Mutating a two-helix minibinder against a Herpetosiphonaceae amidase

An arginine on one of the target's helices puts a positive charge beside an otherwise largely nonpolar site. The target is an N-acetylmuramoyl-L-alanine amidase from Herpetosiphonaceae, possibly a single domain of it, and the binder has 65 residues. All structures and binding outcomes here come from computer prediction, and none from experiment.

Target sequence: MSLFRFAQSRIFTTPDLSIVDFPAAPTHFTVGRAGYQPLQILLHHTGGTNSLLWLTRTSNPRVSAHRLISKSGMNHKLVKDEDTAYCAGFGTIGPVDPDGSDPVGVPRNLNECTLNIEIENRGNGVDPYPLPQMTMVAWQIREWWGKYGFLPVLGHGHVDARKDDPAGFNWALLHGLLRDGLKAVL

Starting binder: DKMVEKLRRLFYNLGKSKIKKVLKKADEEGASEEEKERRVEKLEEEFQEFGEDNIEDYELLEEME

Computed backbone of the complex, before any changes:
């Protein structure tokens, strides 16, 4: 993607005021990725309220994500893209590269090779994902595509068979928003 | 396209792995063979469709270079 198209992608979906830093405490992330690059983008529902403190400071066992996107579409940057968030964990399927291979010489923990978005939602299958929230999720994915090239987009439940996560998520709408955002840059 | 082949293999492998786990759970629940077949067919369709959505996204992104 050209630099011009990358810049236009950022303009079409979100003003700068919808993105805020809320950095996780050092206890809730690991610096670097143990030599891995991001290989997949994973989407999660939060399952509740008060998720900012939970994902940055108070959770035990420790959990975090790279982004938390609120119902209103506020995108909170919690962990840097180059660092490891504690979100995906050990999936029941195991870690995989986009090509289906195992990462060489690394534990079978998905955290080191994934970019993780926690999406504010009760996780009960009926709580809606409002359009401003979905629009920001699509924008964040396109932003990462601009930075890393294409990365497949999956739900946590696609790599962890024990989970319905993100529950009730409208995948058709997400892919429509992704494609409309890409076409608008032309 | 090597990326398209890689994405198809990824989603095939993810689908196969999830089916194995779902069938193990279905056995623990005492599900009939008919119910197991229904769950497998649904998962195969889901992962195939999901893979094609990701491939479409990739192809559009590459066209915009």
């Amino acid at each position: 993607m050209s630099l011009f198209r990358f810049a236009q992608s950022r303009i079409f979906t979100t003003p700068d005021l919808s993105i805020v830093d809320f950095p996780a405490a050092p206890t809730h992330f690991t610096v670097g990725r143990a030599g891995y690059q991001p290989l997949q983008i994973l989407l999660h529902h939060t399952g509740g309220t008060n998720s900012l403190l939970w994902l940055t400071r108070t959770s035990n066992p420790r959990v975090s994500a790279h982004r938390l996107i609120s119902k209103s579409g506020m995108n909170h940057k919690l962990v840097k893209d180059e660092d490891t968030a504690y979100c995906a964990g050990f999936g029941t399927i195991g870690p995989v590269d986009p090509d289906g291979s195992d990462p060489v010489g690394v534990p079978r923990n998905l955290n080191e090779c994934t970019l993780n978005i926690e999406i504010e939602n009760r996780g009960n299958g009926v709580d809606p994902y409002p359009l401003p929230q979905m629009t920001m999720v699509a924008w964040q994915i396109r932003e990462w595509w601009g930075k890393y090239g294409f990365l497949p987009v999956l739900g946590h439940g696609h790599v962890d068979a024990r989970k319905d996560d993100p529950a009730g998520f409208n995948w058709a709408l997400l892919h429509g928003l992704l494609r409309d955002g890409l076409k608008a840059v032309l | 396209d090597k990326m398209v082949e890689k994405l198809r293999r990824l989603f095939y492998n993810l689908g196969k792995s999830k089916i194995k786990k779902v069938l193990k759970k279905a056995d623990e629940e005492g599900a009939s063979e008919e119910e197991k077949e229904r769950r497998v067919e649904k998962l195969e369709e889901e992962f195939q469709e999901f893979g094609e959505d990701n491939i479409e996204d990739y192809e559009l992104l590459e066209e915009m270079e």

That arginine is the target's R179. Binder helix 2 runs past it and past the target's W145, F150, H158 and L182, while helix 1 lies along target loops carrying I93, P152 and A161. Mutations always refer to the binder. Each mutant is compared with the parent sequence, meaning the best design up to that point.

Mutant 1 is N54L/M64E, both in helix 2. N54 hydrogen-bonds to the backbone of target V153, and M64 rests against target L182 and L186. What N54L/M64E does to predicted binding is weaken it greatly. The model cannot place this mutant reliably. Leucine has no side-chain group for the hydrogen bond, and glutamate brings charge to a greasy patch, so either could be responsible.

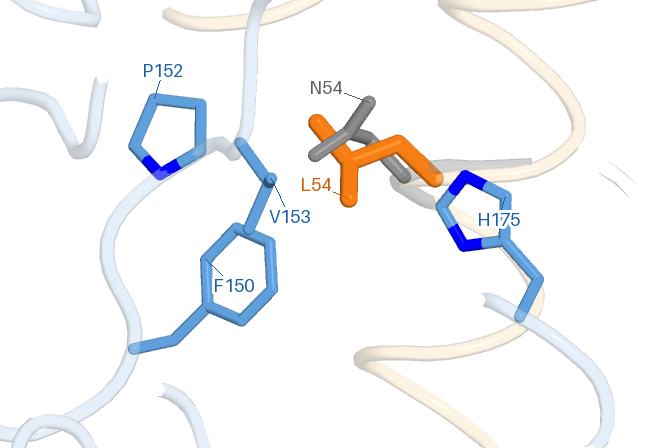
N54L overlaid on the parent's pose near target F150, P152 and V153, with the old side chain gray, the new one orange and target residues blue. Only one of the repeated predictions is pictured each time, with dashes for its possible hydrogen bonds; the text goes by what most predictions agree on, which may be fewer bonds.

Mutant 2 is K6N/L61E. K6, in helix 1, touches target D99, and L61, in helix 2, sits among target W145, F150 and L182. If you make K6N/L61E, predicted binding goes down sharply. No dependable complex emerges. The cost of burying a carboxylate among nonpolar side chains is a likely cause, although K6N may contribute.

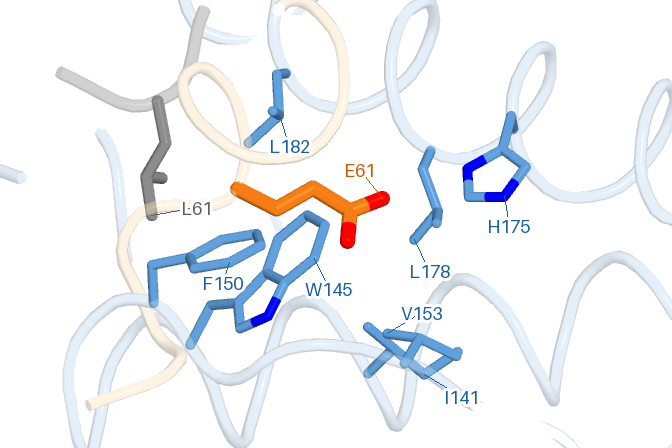
L61E overlaid on the parent's pose, with target W145, F150 and L182.

Mutant 3 is F50L/N54E. Binder F50, in helix 2, contacts target V153, L154, H158 and W171, one turn from the backbone hydrogen bond of N54. Following F50L/N54E, predicted binding is much reduced, and the binder's placement is uncertain. Glutamate cannot donate a hydrogen bond as asparagine can. Both mutants that replace N54 fare badly, which suggests it matters, but each carries another mutation.

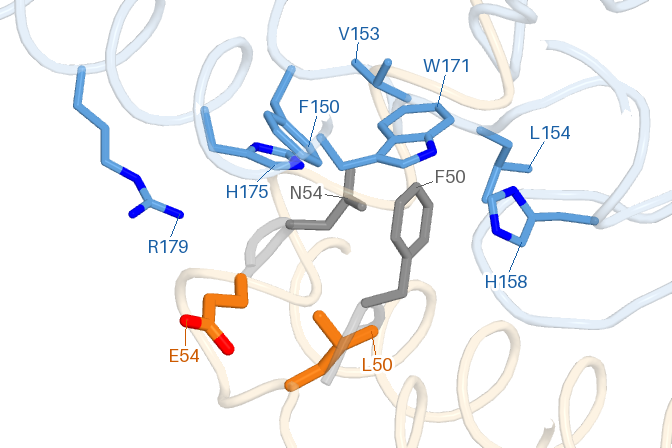
F50L/N54E overlaid on the parent's pose, with target V153, L154, H158 and W171.

Mutant 4 is F50H/L61W, changing the binder residue beside target H158 and W171 and the one beside target W145, F150 and L182. What the pair does to modelled binding is weaken it severely. There is no trustworthy structure to inspect. Tryptophan may be too bulky at 61, or the histidine ring may fit poorly at 50.

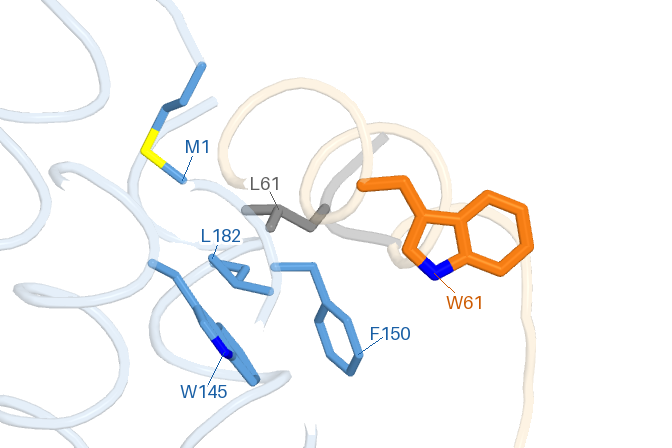
L61W overlaid on the parent's pose, with target W145, F150 and L182.

Mutant 5 is E56V/Y58F, both in helix 2. E56 forms a salt bridge with target R179, and Y58 leans on target F150. If you make E56V/Y58F, predicted binding drops a long way, and the model settles on no reliable arrangement. Valine gives up a polar partner for the arginine and favors helices less than glutamate does. That is a plausible cause, though the lost tyrosine hydroxyl cannot be excluded.

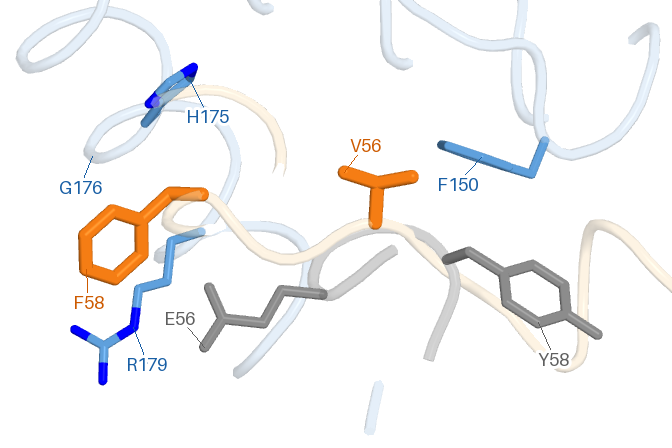
E56V/Y58F with target F150, H175 and R179.

Mutant 6 is K21L/L61Y. K21, in helix 1, touches target A161, and L61 occupies the W145, F150 and L182 patch. Following K21L/L61Y, predicted binding is essentially unaltered. L21 still meets A161. Y61 trades L182 for target G149, keeps W145 and F150, and hydrogen-bonds to the F150 backbone, while binder D57 gains contact with F150. Position 61 can apparently hold an aromatic ring. None of the mutations so far is kept.

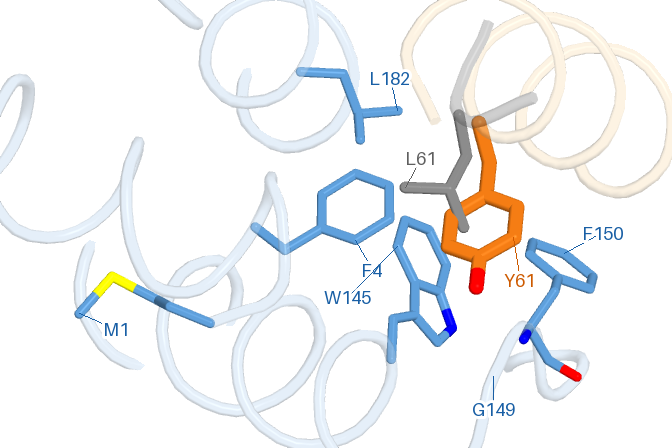
L61Y with target W145, G149, F150 and L182.

Mutant 7 is K21Y/E63K. K21 lies against target A161, whereas E63, in helix 2, has no consistent target contact. What K21Y/E63K does to predicted binding is strengthen it, and this becomes the parent sequence. Y21 reaches target R162 as well as A161, and K63 makes no lasting contact. An aromatic face suits an arginine side chain, and removing the lysine may ease repulsion. However, E63K also changes the binder's overall charge, so the gain belongs to the pair.

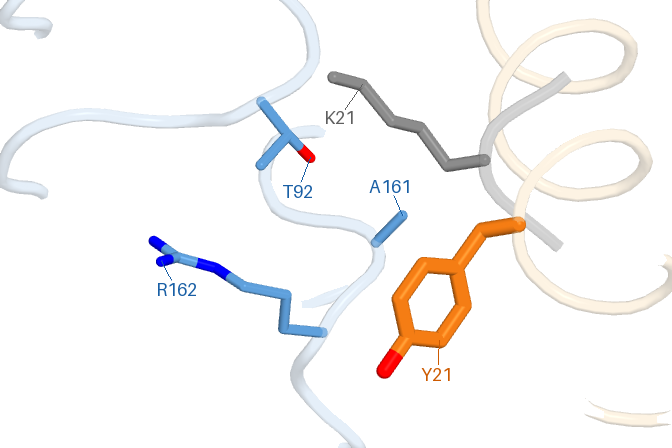
K21Y with target T92, A161 and R162.

Mutant 8 is K6M/D57L. In the parent sequence, K6 touches target P98 and D99. Binder D57 contacts target W145, hydrogen-bonds to H175 and forms a salt bridge with R179. If you make K6M/D57L, predicted binding stays about where it is, and the mutant is not kept. M6 has no steady partner, while L57 nestles among W145, H175, L178 and R179. Binder D53 and E56 lose their salt bridges to R179, and D53 its backbone hydrogen bond too, but E56 gains a hydrogen bond to H175 and L61 reaches target F4. The new contacts seem to offset the lost charge pairing.

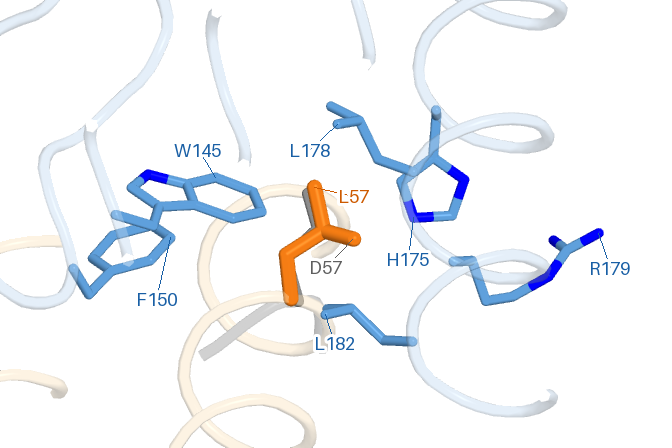
D57L with target W145, H175, L178 and R179.

Mutant 9 is L7Q/R9Q, both in helix 1. L7 lies against target F150 and P152, and R9 only grazes target G100. Following L7Q/R9Q, predicted binding is greatly reduced. Q7 keeps the same neighbors, and Q9 has no regular contact. The likely problem is a polar amide against nonpolar rings, where it stays in touch but replaces leucine's hydrophobic surface poorly.

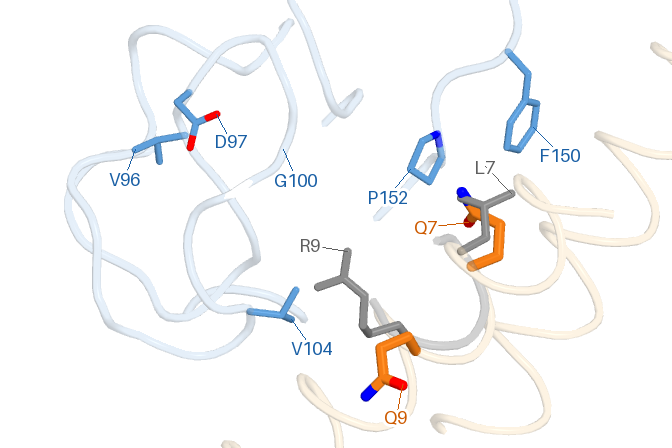
L7Q/R9Q with target G100, F150 and P152.

Mutant 10 is K18T/F50W. In the parent sequence, K18 of helix 1 touches target A161 and hydrogen-bonds to the backbone of A161 and K163, while F50 meets target H158 and W171. What K18T/F50W does to predicted binding is weaken it drastically. The model finds no convincing position for the binder. Threonine is probably too short to reach that loop backbone, and tryptophan may crowd its neighbors.

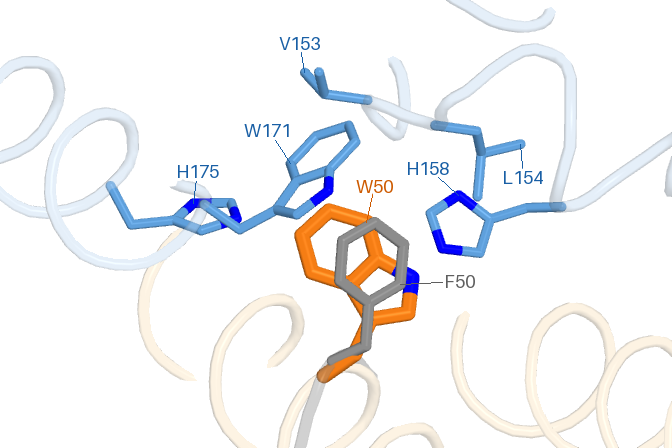
F50W overlaid on the parent's pose, with target L154, H158 and W171.

Mutant 11 is R9E/E56Q. R9 brushes target G100, and E56 pairs its charge with target R179. If you make R9E/E56Q, predicted binding stays roughly put, and the parent sequence stands. E9 makes no stable contact, and Q56 hydrogen-bonds to R179. A neutral polar residue seems sufficient at 56. Tolerance of a charge reversal at 9 also points to L7Q as the likelier problem in mutant 9.

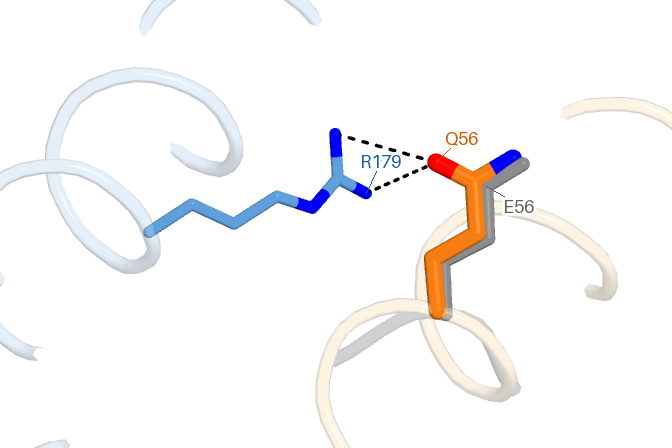
E56Q with target R179.

Mutant 12 is D53Y/Y58E, both in helix 2. D53 touches target H175 and holds R179 through a salt bridge and a backbone hydrogen bond, while Y58 contacts target F150. Following D53Y/Y58E, predicted binding is reduced. Y53 lies against target W171, A172 and H175, without the links to R179, and E58 remains beside F150. Binder E56 also loses its packing against R179, and K6 against D99. Weaker engagement of the arginine and a charge next to F150 are both plausible costs.

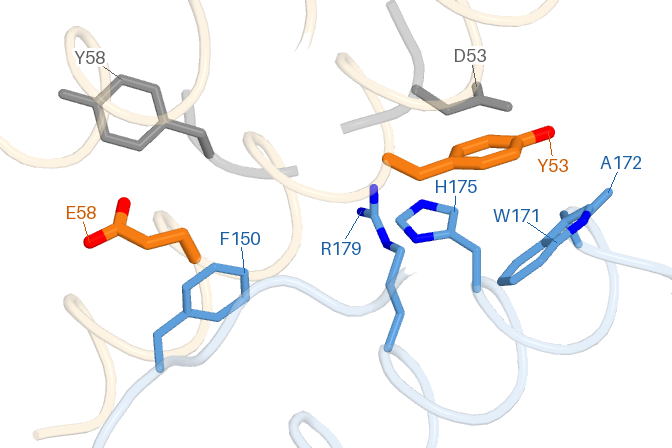
D53Y/Y58E with target F150, W171, H175 and R179.

Mutant 13 is D53Q/D57F. Both binder aspartates contact target H175 and form salt bridges with R179, and D57 also touches W145. What D53Q/D57F does to predicted binding is weaken it greatly, leaving no credible model of the complex. Mutant 8 tolerates losing these salt bridges, so charge alone is an incomplete explanation. Phenylalanine may not fit where leucine does, or glutamine may substitute poorly at 53.

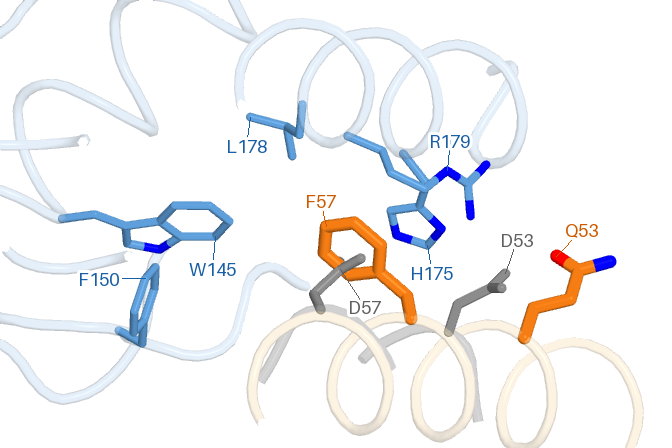
D53Q/D57F with target W145, H175 and R179.

Mutant 14 is N13V/L61I. N13, in helix 1, touches target V104, and L61 contacts target W145, F150 and L182. If you make N13V/L61I, predicted binding hardly moves, and neither mutation is kept. V13 only skims target I93. I61 retains the leucine's partners and adds target F4, while binder M64 loses target V185. Isoleucine is close to leucine in size and chemistry, which probably explains the tolerance.

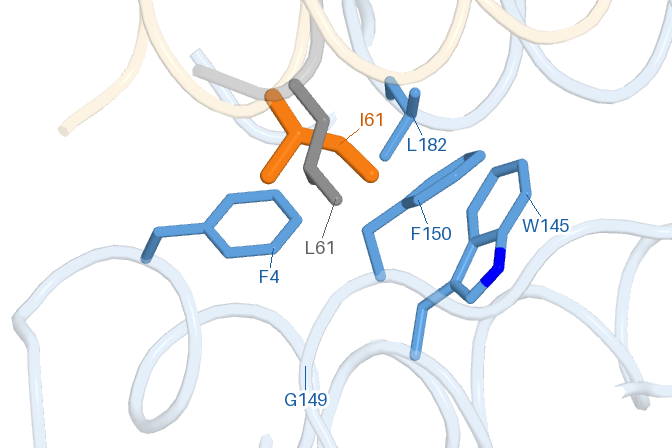
L61I with target F4, W145, F150 and L182.

Mutant 15 is F50Q/M64L. F50 lies against target H158 and W171, and M64 against target L182, V185 and L186. Following F50Q/M64L, predicted binding is enhanced, and this becomes the parent sequence. Q50 keeps H158 and W171, and L64 keeps L182 and L186 but not V185. The contacts do not explain the gain. A flexible amide may suit the polar groups of histidine and tryptophan, and leucine may fit the nonpolar patch more neatly, but neither mutation is tested alone.

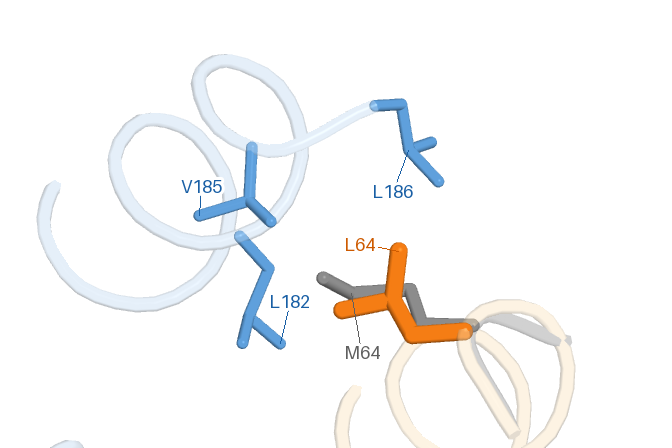
M64L with target L182, V185 and L186.

Mutant 16 is K6L/F47Y. K6 touches target D99, and F47, in helix 2, rests on target H158. What K6L/F47Y does to predicted binding is weaken it markedly. The binder shifts, placing L6 against target W145, F150 and L182, and Y47 has no persistent contact. Binder S17 loses target I93 and L61 loses L182, although D53 gains packing against R179. L6 may compete for the patch that L61 normally fills. Methionine is tolerated at 6, however, so hydrophobicity alone is not the explanation, and F47Y may share the blame.

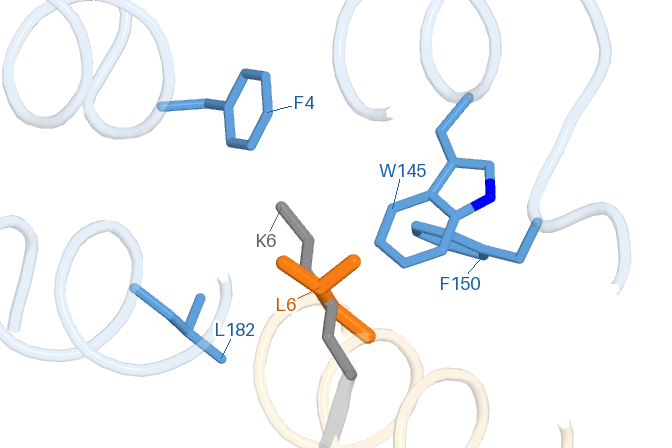
K6L with target W145, F150 and L182, the parent binder overlaid on the mutant's pose.

The best design is mutant 15, which carries K21Y/F50Q/E63K/M64L. It is predicted to bind far better than the starting binder, and its interface is modelled with confidence.

Final binder: DKMVEKLRRLFYNLGKSKIKYVLKKADEEGASEEEKERRVEKLEEEFQEQGEDNIEDYELLEKLE

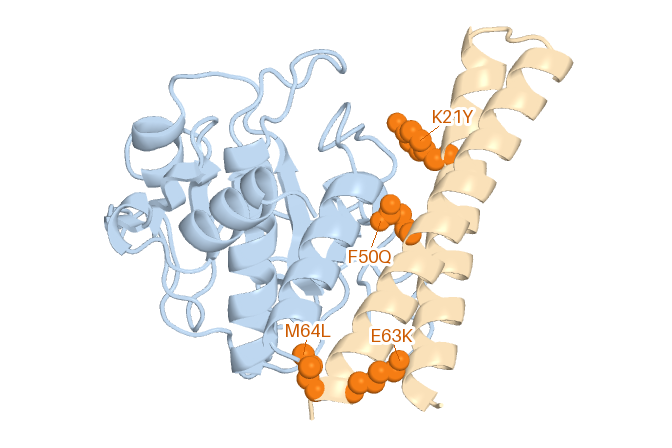
The whole final complex, with the target pale blue, the binder pale orange and the side chains of K21Y/F50Q/E63K/M64L as orange spheres.

Every mutant changes two positions, so preferences at single positions remain inferences. The predictions favor nonpolar side chains over the target's W145, F150, P152, L182 and L186: leucine at binder positions 7 and 64, and leucine, isoleucine or tyrosine at 61. Mutants with glutamine at 7, glutamate at 58, 61 or 64, or tryptophan at 61 all fare worse.

Around target H175 and R179, the predictions favor keeping binder D53, with glutamate or glutamine at 56 and aspartate or leucine at 57. Mutants with valine at 56 or phenylalanine at 57 do poorly. Binder N54 and K18 are worth preserving as hydrogen-bond partners for the target's backbone, and K6 and F47 are safest left together as they are.

Finally, the predictions favor tyrosine at binder position 21, against target A161 and R162, and glutamine at 50, against H158 and W171, each in the company of its partner mutation (E63K and M64L, respectively). Leucine, histidine and tryptophan at 50 appear only in mutants predicted to bind much more weakly.